The target is an HPt domain-containing protein from the Bacteroidota/Chlorobiota group.

Target sequence: MDKLYSTDKIMTYVGNSEENCKELLRLFAETIPVELDKLRAEITNKNWEKAHEILHRIKPSFEIMQIKYGSEEFIKLNNNISSKIDLDNSLELYNNMKNHIFKAIEEIMVDINKD

Starting binder sequence: MKKKPSKKEQIDEASFFVRLAKAALAPDEADLATKLTEIKEAIENANDDELEGLMDELSDLIQEALEARRRR

Predicted starting complex, target first:
């Protein structure tokens, strides 16, 4: 009913294969937390250019997976870092964004482990 | 609201899928990793006429990487 993600776009990239879709979802769930940890580290160290590069790598996740929540926090975090405004708020925005992404990942893992 | 992805968006999507597909590869699958890098670069440099065919080739490479991972 209230799905936090969608596979509609990724199915076009995996030839409508349910098994390849599940494998791509596993890779997403494995890869994105690593990128988020790197982002947290760069924000903590005030390496704003590198933080912005990581945000650019994460950005397609919201459109490709159609993640329901967290894109507003992403947009604000990305704009603040690129414009060098309100930087003291960066970890709060990061944590809110991360929590939304992790809830989507939890739902993904429940869905792909159903049998 | 959103209809067709722009070329910039398609390049960003290709980069995302290449990163995931390369994460699927074993160290001895270097040829497929090279093909993924080459198709990403080709997409970045493509004109509009080339782009659809290159995105289809990307899909084939993604599926090959995922199938290899599933068989391990």
């Amino acid at each position: 009913m209230d799905k936090l993600y969608s596979t509609d776009k990724i199915m076009t990239y995996v030839g409508n294969s349910e098994e390849n879709c599940k494998e791509l979802l596993r890779l997403f769930a494995e890869t994105i937390p690593v990128e988020l940890d790197k982002l947290r580290a760069e924000i903590t160290n005030k390496n704003w250019e590198k933080a912005h590069e990581i945000l650019h790598r994460i950005k397609p996740s919201f459109e490709i997976m159609q993640i329901k929540y967290g894109s507003e926090e992403f947009i604000k975090l990305n704009n603040n870092i690129s414009s060098k405004i309100d930087l003291d708020n960066s970890l709060e925005l990061y944590n809110n964004m991360k929590n939304h992404i992790f809830k989507a990942i939890e739902e993904i893992m429940v869905d792909i482990n159903k049998d | 609201m959103k209809k067709k992805p722009s070329k910039k968006e398609q390049i960003d999507e290709a980069s995302f899928f290449v990163r995931l597909a390369k994460a699927a590869l074993a160290p001895d699958e270097a040829d497929l990793a090279t093909k993924l890098t080459e198709i990403k670069e080709a997409i970045e440099n493509a004109n509009d006429d080339e782009l659809e065919g290159l995105m289809d080739e990307l899909s084939d490479l993604i599926q090959e990487a995922l199938e290899a991972r599933r068989r391990r």

Every structure and every effect on binding described here is a computational prediction, not a measurement.

## Round 1: F17A+E67P

F17A+E67P is predicted to diminish binding sharply, and the binder can no longer be placed reliably. Its Phe17, in helix 1, lay against target Ile10, Tyr13, Leu24 and Ile64, a hydrophobic patch that alanine is too small to cover. Proline may also disrupt binder helix 3, so either change could be responsible. The starting design remains the parent sequence.

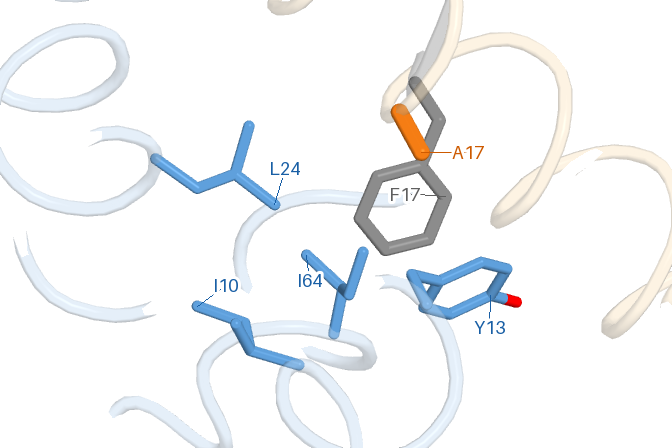
F17A beside target Ile10, Tyr13, Leu24 and Ile64, with the old side chain gray, the new one orange and target residues blue. These views use one predicted model apiece and draw its polar contacts as dashes; the text follows the consensus of the predictions, so the two can differ.

## Round 2: R19Q+L20W

With R19Q+L20W, predicted binding is reduced. Binder Arg19 hydrogen-bonded to the backbone of target Arg57, whereas glutamine finds no lasting partner. Binder Trp20 keeps target Leu24 and trades Thr31 for Leu27, Phe28 and Met65, but three other helix 1 residues lose contacts, perhaps displaced by the bulky ring.

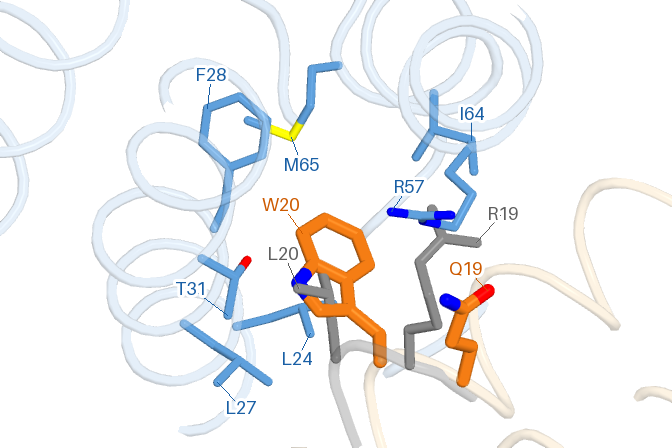
L20W and R19Q with target Leu24, Leu27, Phe28, Thr31, Arg57 and Met65.

## Round 3: F16Y+A24F+R69T+R70S

F16Y+A24F+R69T+R70S is predicted to be strongly deleterious, leaving no trustworthy model of the complex. Binder Phe16 rested on target Phe28, Pro60, Ser61 and Ile64, where a hydroxyl may fit poorly, and a ring replacing binder Ala24 may crowd target Leu27. Both replaced arginines reached the target's acidic stretch of Glu19, Glu23 and Glu30. These effects cannot be separated.

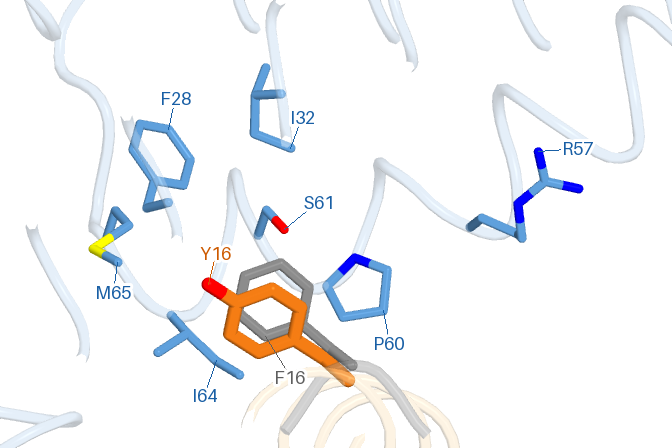
F16Y with target Phe28, Pro60, Ser61 and Ile64.

## Round 4: K2F+S6T+F17L+L20M

K2F+S6T+F17L+L20M is predicted to boost binding and becomes the parent sequence. Binder positions 2 and 6 lie in a loop away from the interface. Binder Leu17 keeps target Tyr13 and Ile64 while releasing Ile10 and Leu24, and binder Met20 adds target Leu27 to Leu24 and Thr31. These flexible aliphatic side chains may settle more easily into the hydrophobic patch, though neither is tested alone.

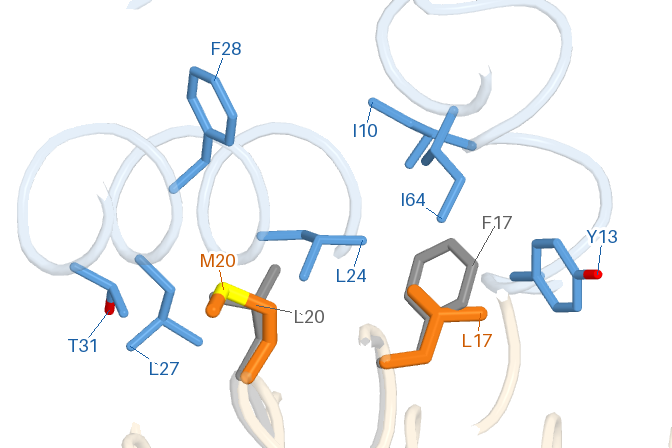
L20M and F17L with target Ile10, Tyr13, Leu24, Leu27, Thr31 and Ile64.

## Round 5: A24I+L66I

Predicted binding is reduced by A24I+L66I. Binder Ile24 touches only target Leu27, as alanine did, while binder Ile66 keeps target Asn20 and Glu23 but loses Leu24. Binder Met20 and Arg69 each lose a hydrophobic contact too. Isoleucine branches close to the backbone and may suit these helical sites less well.

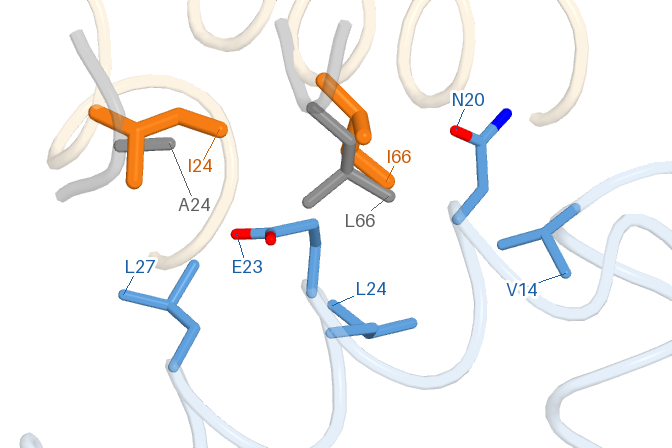
L66I and A24I with target Asn20, Glu23, Leu24 and Leu27.

## Round 6: E13D+A23K

E13D+A23K is predicted to be beneficial, and both changes are carried forward. Binder Asp13 retains the salt bridge to target Lys9 and the hydrogen bond to Tyr13, and now also nestles against that tyrosine. Its shorter side chain no longer sits close to target Glu63, although binder Asp12 now does. Binder Lys23 rests on target Thr31, which alanine only grazed.

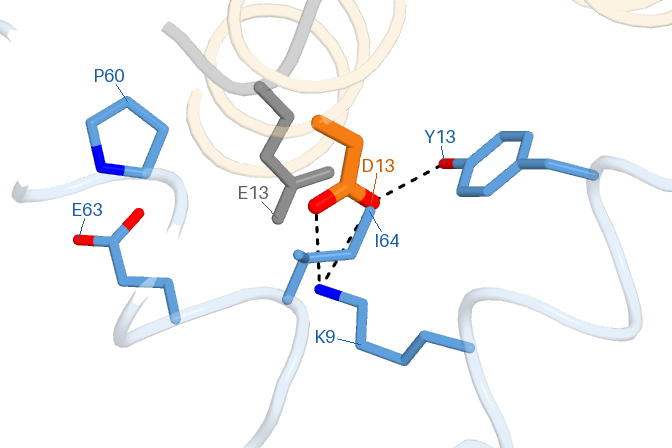
E13D with target Lys9, Tyr13, Glu63 and Ile64.

## Round 7: D13E+Q63K

D13E+Q63K is predicted to diminish binding. Restoring binder Glu13 puts its negative charge back near target Glu63, and binder Phe16 loses target Phe28. Binder Lys63 meets target Val14 just as glutamine did. This points toward aspartate being the better length at position 13, although the lysine may contribute to the decline.

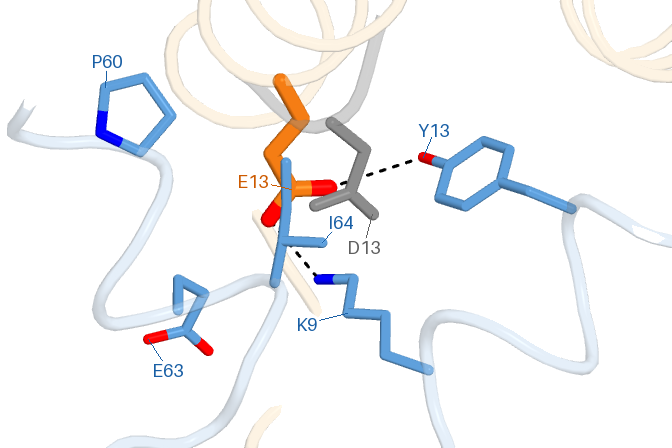
D13E with target Lys9, Tyr13, Glu63 and Ile64.

## Round 8: S59A+E67R

S59A+E67R is predicted to be deleterious. Binder Ala59 still touches target Tyr13 but lacks the hydroxyl that bonded to its backbone. Binder position 67 only brushes target Asn20 with either side chain, so the missing hydrogen bond is the likelier cause.

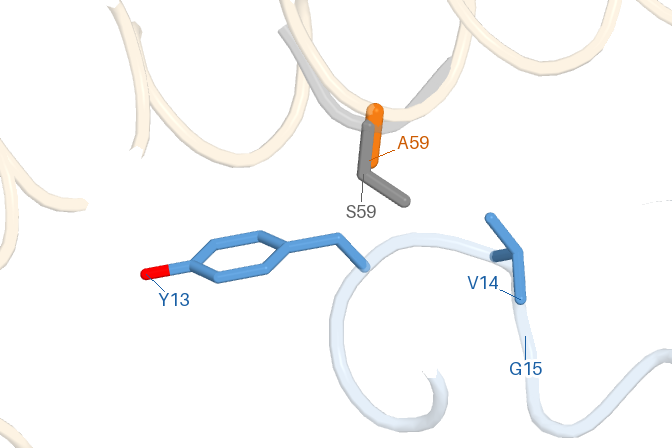
S59A with target Tyr13, Val14 and Gly15.

## Round 9: K23A+R69K

Predicted binding is essentially unchanged by K23A+R69K, so the parent sequence stays. Binder Ala23 gives up close contact with target Thr31. Binder Lys69 keeps the salt bridge to target Glu23 but loses Glu30 and Leu27. Those lost contacts appear dispensable, which also hints that Asp13 mattered more than Lys23 in round 6.

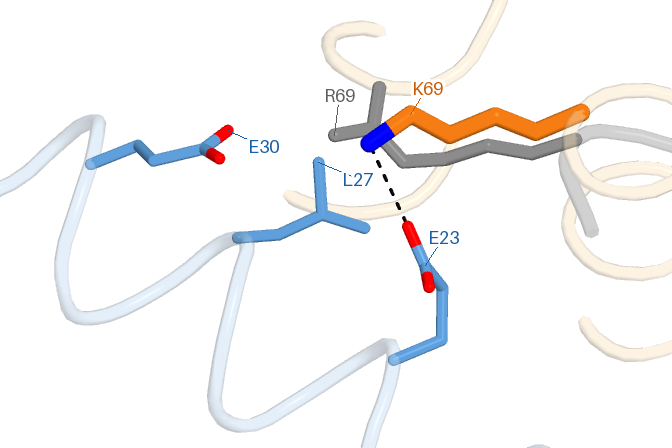
R69K with target Glu23, Leu27 and Glu30.

## Round 10: D13S+L17Y

With D13S+L17Y, predicted binding is reduced. Binder Ser13 forfeits both the salt bridge to target Lys9 and the hydrogen bond to Tyr13. Binder Tyr17 reaches target Ile10 and Leu24 but leaves Ile64. The lost polar pairing, the larger ring or both could explain the drop.

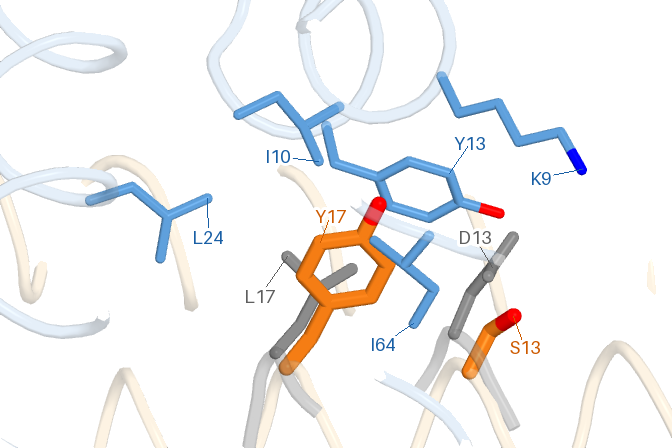
L17Y and D13S with target Lys9, Ile10, Tyr13, Leu24 and Ile64.

## Round 11: D12S+E64Y

D12S+E64Y is predicted to boost binding, giving a new parent sequence. Binder Asp12 held a negative charge near target Glu63, and serine replaces that repulsion with a hydrogen bond. Binder Ser15 also gains target Pro60, and binder Ile62 gains target Leu24. Binder position 64 stays off the interface, so Ser12 is the more plausible source of the gain.

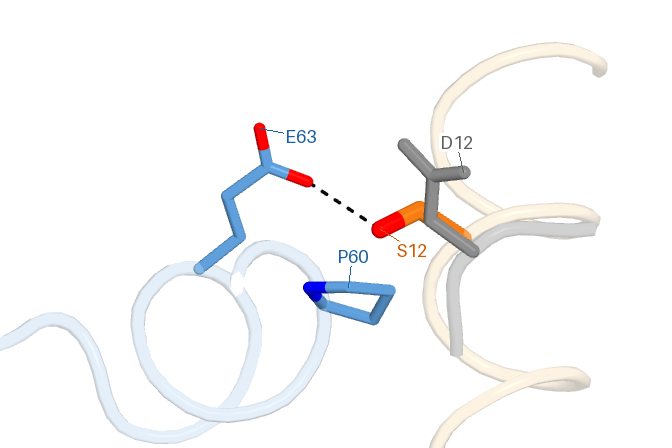
D12S with target Pro60 and Glu63.

## Round 12: M1S+L17V

M1S+L17V is predicted to be neutral and is not retained. The binder's first residue has no stable partner on the target, while its Val17 keeps target Tyr13 and loses Ile64. A somewhat smaller hydrophobic side chain seems sufficient here.

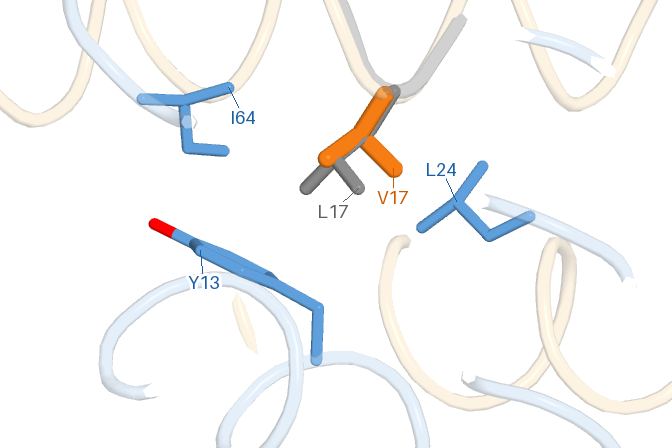
L17V with target Tyr13, Leu24 and Ile64.

## Round 13: S12T+D13N+L17S+L66Y

Predicted binding is greatly reduced by S12T+D13N+L17S+L66Y, and no dependable binding mode emerges. Binder Asn13 lacks the charge that paired with target Lys9, and binder Ser17 is polar where leucine covered target Tyr13 and Ile64. Binder Tyr66 may be too large beside target Leu24, while binder Thr12 at least keeps a hydroxyl. No single change can be blamed.

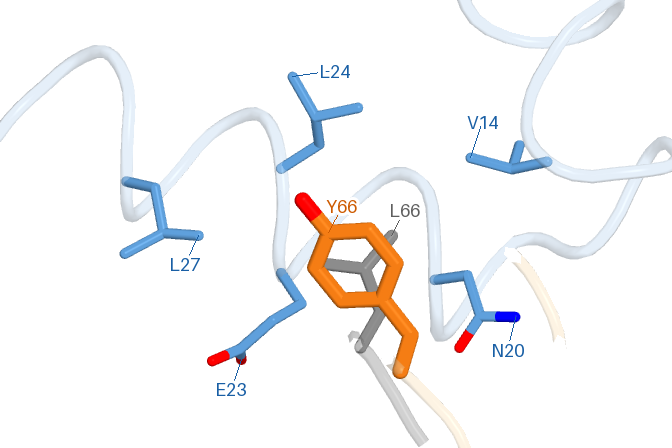
L66Y with target Asn20, Glu23, Leu24 and Leu27.

## Round 14: K4G+I39L

K4G+I39L leaves predicted binding about the same, and the parent sequence stands. Binder position 4 is in the opening loop and position 39 is in helix 2. Neither engages the target before or after, consistent with the neutral result.

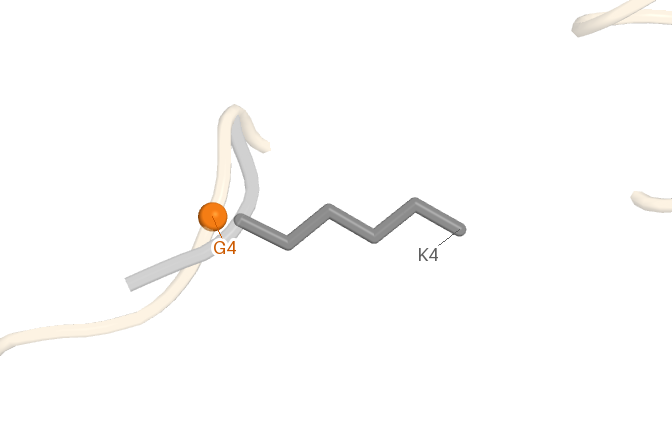
K4G, with no target residue near enough to be drawn.

## Round 15: I62Q+L66F+E67N+R70Q

I62Q+L66F+E67N+R70Q is predicted to diminish binding substantially. Binder Gln62 trades hydrophobic contact with target Leu24 for a hydrogen bond to the Tyr13 backbone. Binder Phe66 adds target Leu27, which binder Arg69 loses, and binder Asn67 remains peripheral. Binder Gln70 still bonds to target Asn20 but loses Glu23 and carries no positive charge. Poorer hydrophobic fit and weaker electrostatic attraction may combine, though the modest contact shifts do not fully explain so large a drop.

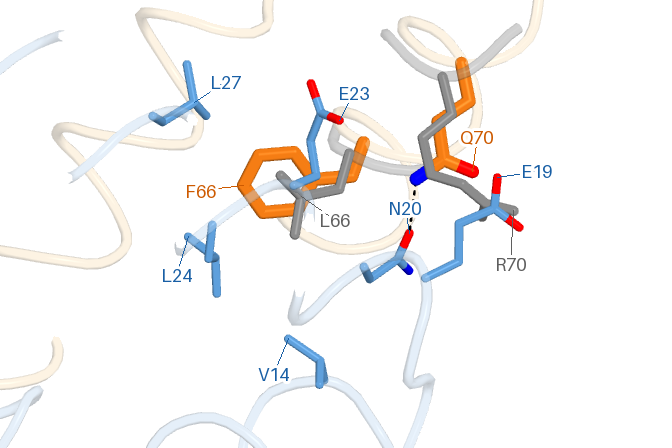
L66F and R70Q with target Glu19, Asn20, Glu23, Leu24 and Leu27.

## Round 16: R19D+I62F

R19D+I62F is predicted to be deleterious. In the parent sequence, binder Arg19 forms a salt bridge with target Glu35 as well as bonding to the Arg57 backbone. Aspartate makes neither interaction and could be repelled by Glu35. Binder Phe62 adds target Tyr13 and Val14, but binder Leu17 loses target Ile64. As in round 2, a design lacking Arg19 fares worse, though again a second change accompanies it.

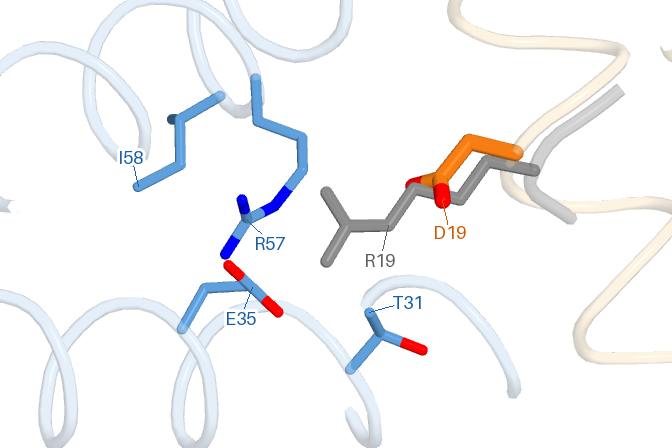
R19D with target Thr31, Glu35, Arg57 and Ile58.

## The final design

The best design comes from round 11 and carries K2F+S6T+D12S+E13D+F17L+L20M+A23K+E64Y. Its interface is modelled with confidence, and its predicted binding is greatly improved over the start.

Final binder sequence: MFKKPTKKEQISDASFLVRMAKKALAPDEADLATKLTEIKEAIENANDDELEGLMDELSDLIQYALEARRRR

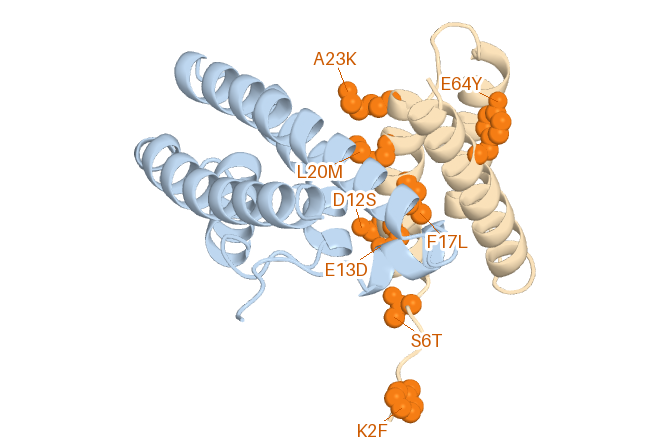
The final complex, with the target pale blue, the binder pale orange and side chains that differ from the start as orange spheres.

## What this target wants

The predictions favor a binder whose helices 1 and 3 cover the target's hydrophobic patch around Tyr13, Leu24, Leu27 and Ile64. On the binder, that means Phe16, leucine or valine at 17, Met20, Ile62 and Leu66.

Around this center, they favor matched polar partners. Binder Ser12 bonds to target Glu63, binder Asp13 to target Lys9 and Tyr13, and binder Ser59 to the target's Tyr13 backbone. Binder Arg19 engages target Glu35 and the Arg57 backbone. Positive charges at binder positions 69 and 70 suit the acidic stretch around target Glu23, with lysine tolerated at 69.

The predictions argue against acidic side chains close to target Glu63, alanine or serine at binder position 17, larger rings at 17, 20, 24, 62 or 66, and proline within helix 3. Because every round combines changes, each single-position preference remains an inference.